The target is a DUF5675 domain-containing protein from Gammaproteobacteria.

Target sequence: MRKVVLQRFESSDFGTLGHVFIDGKLFCLSMEPPERNNKTNQSCIPAGQYRCIWHRSPRYGWVYLVTGVPGRGHILIHPGNLGGDTFKGLKTHTKGCLLLGRRSGWLGKQRAVLISRPTVKKFYQAMGRKGFMLDIQGDLLCGN

Starting nanobody binder, numbered sequentially along the chain: EVQLVESGGGLVQAGGSLRLSCVASGITVRTSALAWYRQPPGNERDWVATIYRRITFYADSVKGRFTVSRDNAKNTLYLQMNSLEPEDTATYYCWDFYSDIWGQGTLVTVSS

Folding the sequences together gives this model.
Amino acid sequence: MRKVVLQRFESSDFGTLGHVFIDGKLFCLSMEPPERNNKTNQSCIPAGQYRCIWHRSPRYGWVYLVTGVPGRGHILIHPGNLGGDTFKGLKTHTKGCLLLGRRSGWLGKQRAVLISRPTVKKFYQAMGRKGFMLDIQGDLLCGN
Amino acid sequence: EVQLVESGGGLVQAGGSLRLSCVASGITVRTSALAWYRQPPGNERDWVATIYRRITFYADSVKGRFTVSRDNAKNTLYLQMNSLEPEDTATYYCWDFYSDIWGQGTLVTVSS
């Protein structure tokens, strides 16, 4: 089973950015909502290990599902750019799902991941539509 | 403009050691996500090692023998290669994730 590490490195009201490594090889960037104690529809999911499975979403078609998230369902890996705090009037493309992109940047005044749809497509291809283990590491400021 | 220049390759006997350098300009090595790859003769480019801040990863074939590191003052990435084997013969490249720029490579030949 392949191993994916998501190392979070930046978090703010605009969301949580991470680096995604596949078997130690740096592959892409990620966007999640801000840290809000795993609160449904507001927060990124807790750091930890999750089994991911190839899954058909009515909204997104075939995507990866992150399973075993405490108190949360339907956490997907799918296209999108923004993870802002909607309680502070910011836009989001995720209420807990993991968004992937090749570059970071800005859409208007909000921090974003860019080139998301092609990046997610390449991620699905790299994982071969097979199950994998996702290790989310929440040490955002370590390494300075 | 981003430039990566590898050096330190050469001919070495099996069991020997060699240190490769990758001098960077246009990026800051301290905060960059960088990697070493190698391309054996007649083969595709293989991943060797990744470094991002304090996080390092190694391909299974080089674990325990190779060490990736950097010198922030010299803006230089290193690959220390110990216990070299003939299978380590390749052109070694450094790569920057953010710019997607490769160096031109440095040849390492390990003789038996």

Every structure and effect on binding described here is a computer prediction, with no laboratory measurement behind it.

## Design 1

Q: How does a binder with R30S and I55N compare with the starting design?

A: Its predicted binding is far weaker, and it has no reliable pose. The binder's R30, in CDR1, has no steady target contact, while I55, in CDR2, rests against the target's Q7. Polar asparagine may serve poorly there, but the two edits cannot be separated. The start remains the working design.

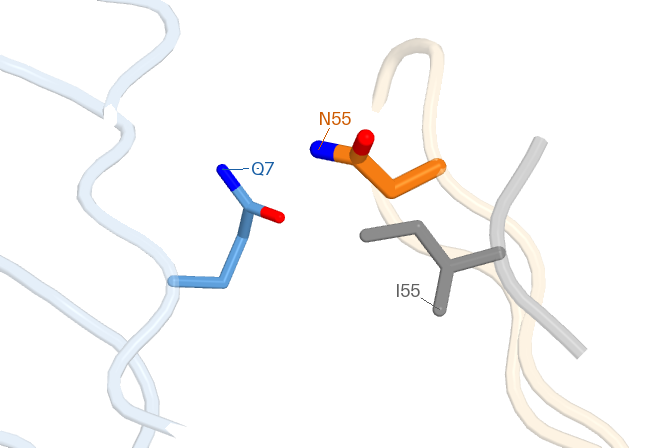
I55N beside the target's Q7, with the old side chain gray, the new one orange and target residues blue. The close-ups each come from a single predicted structure, whose polar contacts are dashed; the text goes by what most predictions agree on, which may be fewer bonds.

## Design 2

Q: What happens to affinity when F97V enters the binder?

A: Predicted affinity falls sharply, so the edit is dropped. F97, in CDR3, lies against the target's L26, F27, C28, L29 and R102, and its backbone hydrogen-bonds to R102. Valine is probably too small to cover this largely hydrophobic stretch of strand, and no convincing pose emerges.

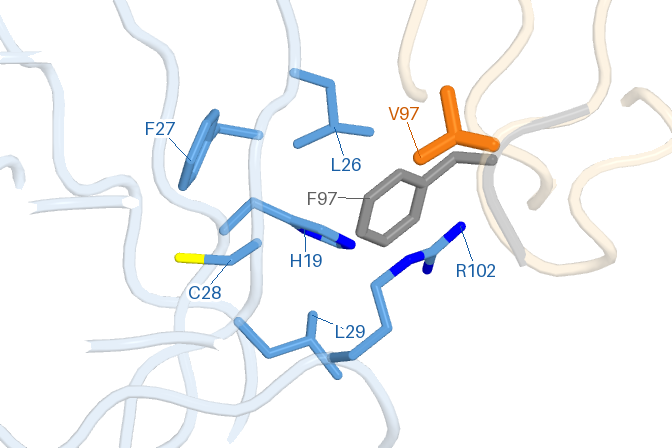
F97V laid onto the earlier pose, with the target's H19, L26 to L29 and R102.

## Design 3

Q: In which direction, if any, does I55L move binding?

A: Upward: modelled binding improves. Leucine keeps isoleucine's contact with the target's Q7 and also reaches F21. Nearby, the binder's Y52 gains the target's F21 and L140, and the binder's R53 also meets L140. The different branching may help CDR2 settle against these hydrophobic residues. I55L joins the working design.

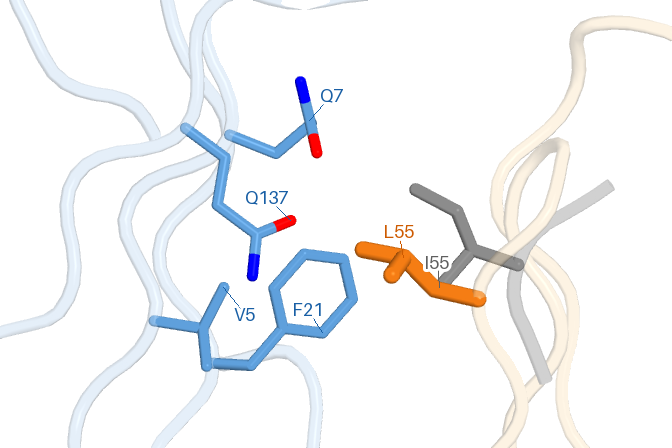
I55L among the target's V5, Q7, F21 and Q137.

## Design 4

Q: Is the pair R54K and F97T affinity-enhancing, affinity-reducing or neutral?

A: Strongly affinity-reducing in the prediction, with no dependable pose. The binder's R54, in CDR2, forms a salt bridge with the target's D139, and lysine keeps the charge needed for that. Threonine, like valine, removes the broad ring at 97. That makes F97T the likelier cause, though R54K may contribute. Neither is kept.

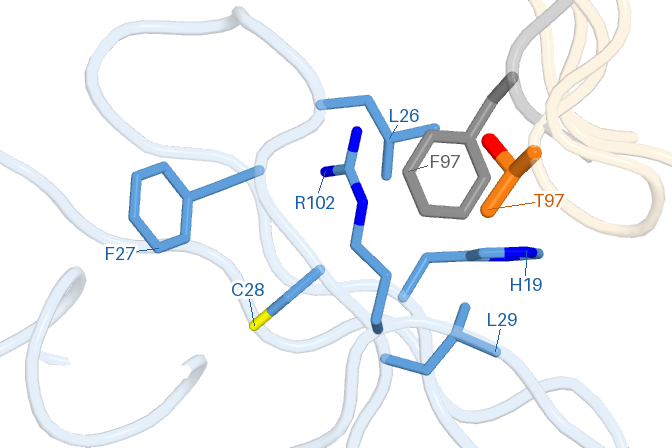
F97T with the target's H19, L26 to L29 and R102.

## Design 5

Q: Would S32A with T56I tighten or loosen the grip on the target?

A: Tighten it, the model predicts. Neither binder position, 32 in CDR1 or 56 in CDR2, touches the target steadily before or after, so contacts do not explain the gain. Both edits enter the working design, which now carries A32, L55 and I56.

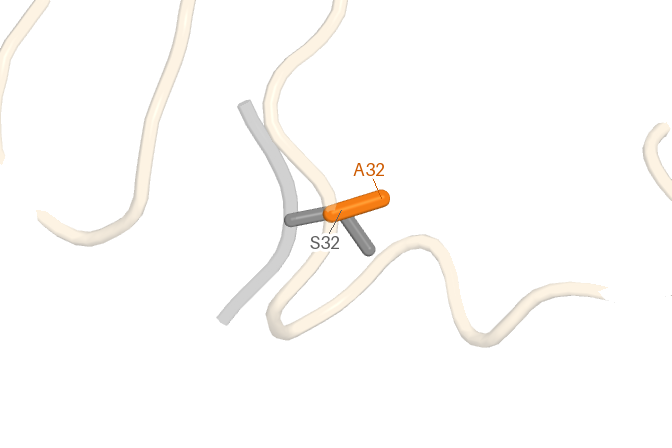
S32A, with no target residue close enough to be drawn.

## Design 6

Q: How does T50L stack up against the working design?

A: Far behind in predicted binding, and it is set aside. The binder's T50, in CDR2, touches the target's F21 and hydrogen-bonds to the backbone of G24. Leucine has no hydroxyl and probably crowds this close approach. The model cannot place the variant with confidence.

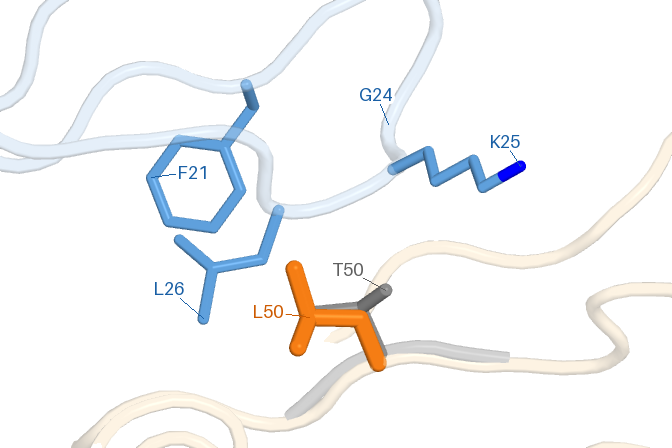
T50L laid onto the earlier pose, near the target's F21, G24, K25 and L26.

## Design 7

Q: What do Y52M and L55I together do to affinity?

A: Computed affinity falls. The binder's Y52 hydrogen-bonds to the target's H19 and packs against H19, F21 and L140. Methionine still touches H19 and F21 but loses the hydrogen bond and L140, while isoleucine at 55 retains Q7 and F21. The binder's R53 also loses the target's L140, and F97 loses H19. The contacts point toward the missing tyrosine without isolating it. The working design stands.

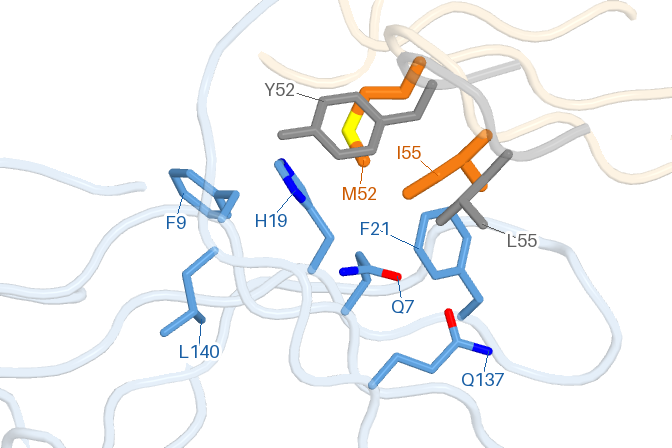
Y52M and L55I with the target's Q7, F9, H19, F21, Q137 and L140.

## Design 8

Q: Which way does binding go with A33V and Y98L?

A: Steeply downward in the model, which finds no trustworthy pose. The binder's A33, in CDR1, only grazes the target's H19 and L26. Y98, in CDR3, hydrogen-bonds to H19 and leans on H19 and L29. Valine may be too bulky at 33, and leucine cannot make tyrosine's side-chain hydrogen bond. Either could matter, and both are discarded.

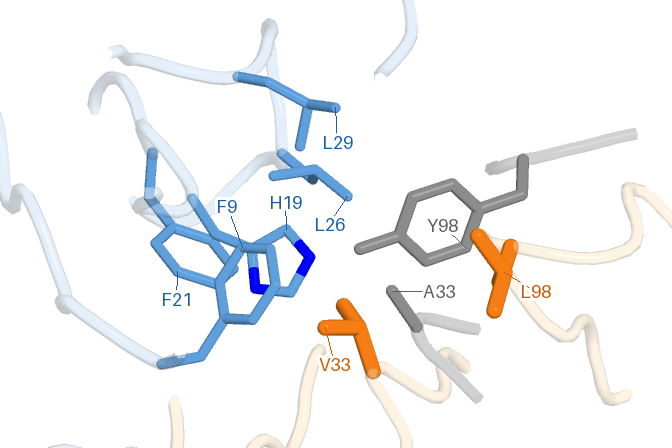
A33V and Y98L near the target's F9, H19, F21, L26 and L29.

## Design 9

Q: Does L55I with I56T count as affinity-enhancing, affinity-reducing or neutral?

A: Affinity-enhancing, by prediction. Isoleucine at 55 keeps the target's Q7 and trades F21 for L140, while position 56 still makes no steady contact. The binder's A33 now packs against the target's H19, Y52 reaches F9, and the backbone of Y98 hydrogen-bonds to R103.

Both edits restore starting residues and both are kept, leaving S32A as the working design's only change. The gain over the start therefore belongs to that alanine, presumably through an indirect effect on loop shape. Leucine's earlier advantage at 55 may depend on its surroundings.

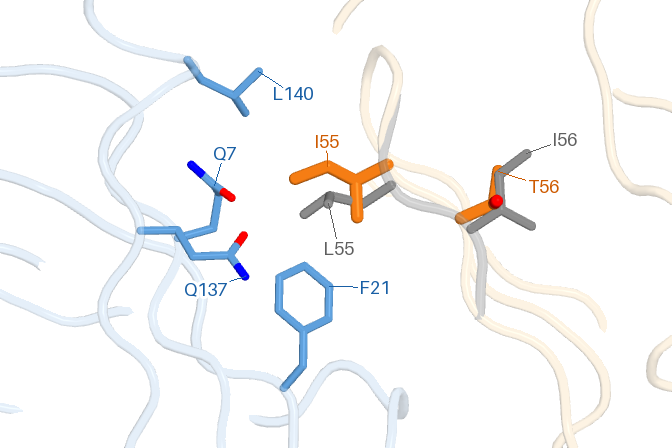
L55I and I56T with the target's Q7, F21, Q137 and L140.

## Design 10

Q: Would T50S loosen the binder's hold or tighten it?

A: It is predicted to tighten it. Serine preserves threonine's contacts with the target's F21 and L26 and the hydrogen bond to the G24 backbone. The binder's F57 gains the target's V5, while Y98 stops packing against H19. Shedding a methyl group while keeping the hydroxyl may ease a snug fit, consistent with the result for leucine. T50S is carried forward.

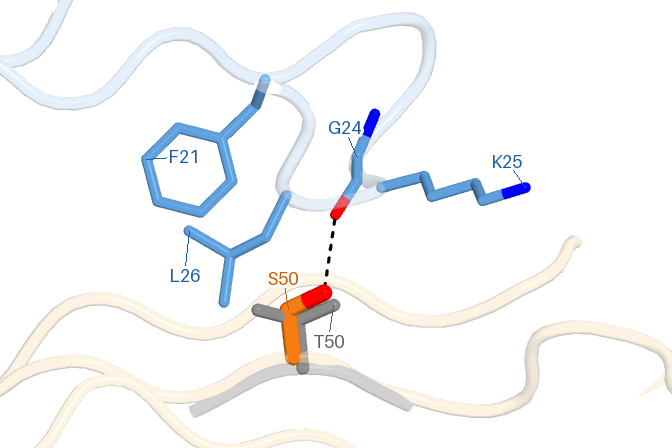
T50S beside the target's F21, G24, K25 and L26.

## Design 11

Q: Where does R53P stand relative to the working design?

A: Far behind on modelled binding, with no reliable pose. The binder's R53, in CDR2, lies against the target's L140. Proline removes that long side chain and restricts the backbone, which may distort the loop that also carries Y52, R54 and I55. Arginine stays.

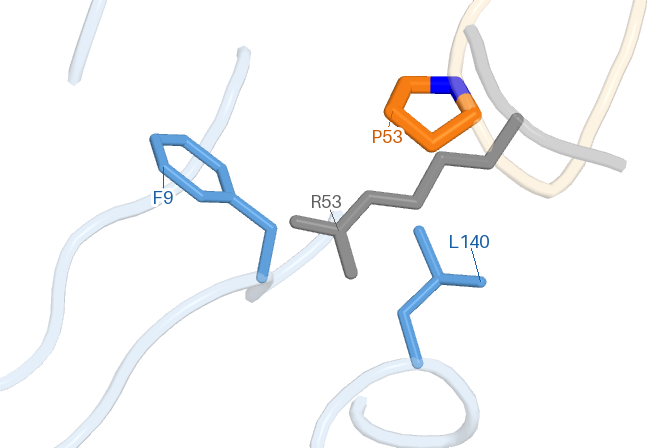
R53P laid onto the earlier pose, near the target's F9 and L140.

## Design 12

Q: How does affinity respond to I55F with D100K?

A: Predicted affinity drops steeply, and the placement becomes uncertain. The binder's I55 touches the target's Q7 and L140, where a rigid ring may not fit. D100, in CDR3, forms a salt bridge with the target's R102, and lysine would put like charges together. Either edit could be responsible, and neither is retained.

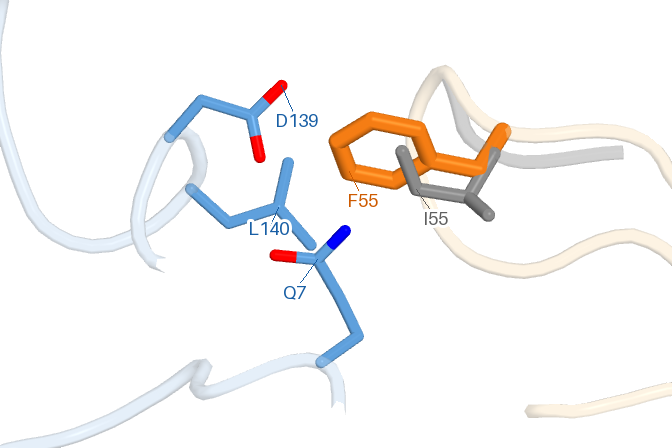
I55F laid onto the earlier pose, with the target's Q7, D139 and L140.

## Design 13

Q: In which direction do S50L and D100Y shift binding?

A: Far downward, the model predicts, and it settles on no pose. Leucine again removes the small hydroxyl side chain facing the target's G24, and tyrosine gives up the salt bridge to R102. Since leucine at 50 was very unfavorable alone, this says little about D100Y itself. The working design is unchanged.

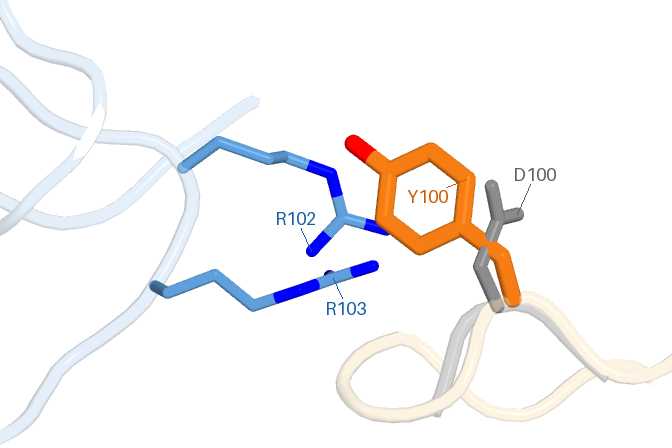
D100Y laid onto the earlier pose, beside the target's R102 and R103.

## Design 14

Q: Is R54T affinity-enhancing, affinity-reducing or neutral?

A: Markedly affinity-reducing in the model. In the working design, R54 hydrogen-bonds to the backbone of the target's D139 and packs against L140. Threonine makes no steady contact, and the binder's Y52, R53 and I55 all lose L140 too. Y98 regains packing against the target's H19, evidently too little to compensate. Arginine's reach appears to hold this target loop against CDR2, and R54 stays.

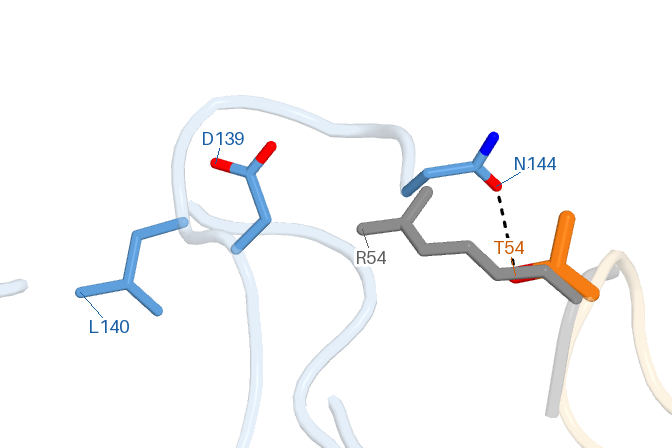
R54T with the target's D139, L140 and N144.

## Design 15

Q: Would A33G with Y52R tighten or loosen the grip?

A: Loosen it greatly, according to the prediction, with no convincing pose. Glycine removes the methyl group that touches the target's H19 and L26. Arginine puts a flexible, charged chain where tyrosine's ring meets the target's F9, H19 and L140. Both plausibly cost packing, in unknown shares, and neither is kept.

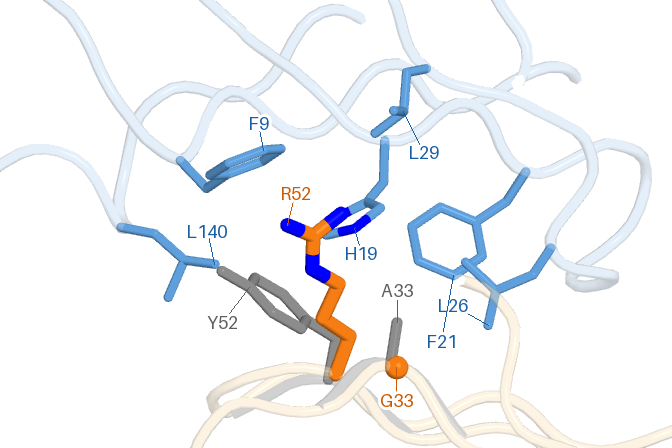
Y52R and A33G laid onto the earlier pose, with the target's F9, H19, F21, L26, L29 and L140.

## What the target wants

The best overall is design 10, which differs from the start only by S32A and T50S. Its predicted binding is far better, and its interface is modelled with confidence.

Final sequence: EVQLVESGGGLVQAGGSLRLSCVASGITVRTAALAWYRQPPGNERDWVASIYRRITFYADSVKGRFTVSRDNAKNTLYLQMNSLEPEDTATYYCWDFYSDIWGQGTLVTVSS

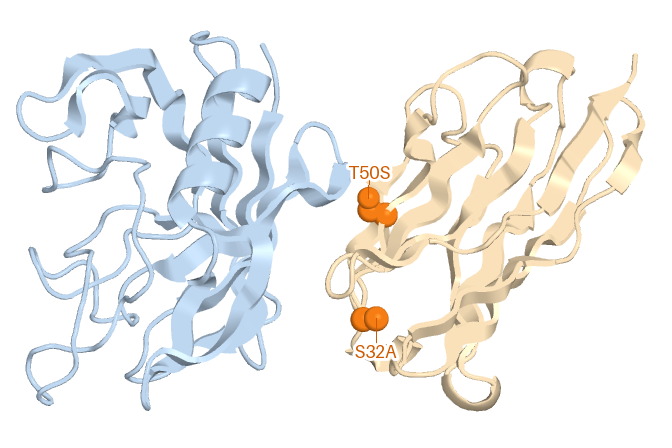
The final complex, with the target pale blue, the binder pale orange and the side chains that differ from the start as orange spheres.

The predictions favor aromatic side chains against the target's strands. The binder's F97 covers the target's H19, L26 to L29 and R102, while Y52 meets F9, H19 and L140, and Y98 hydrogen-bonds to H19 and, through its backbone, to R103. The binder's Y37, W47, F57 and W95, never edited, add packing around the target's V5, F21 and G24 to L26.

Position 50 favors a small hydroxyl side chain facing the target's G24 backbone, with serine ahead of threonine. Arginines at 53 and 54 and a branched aliphatic residue at 55 gather around the target's L140. Alanine is favored at 32, without steady contact. The binder's A33 against the target's H19 and L26, and D100 paired with R102, are sensible to keep, although they, like Y52 and Y98, were changed only alongside other edits.

The clearest things to avoid, as the predictions have it, are a small side chain at 97, a bulky hydrophobic one at 50, proline at 53 and a short side chain at 54.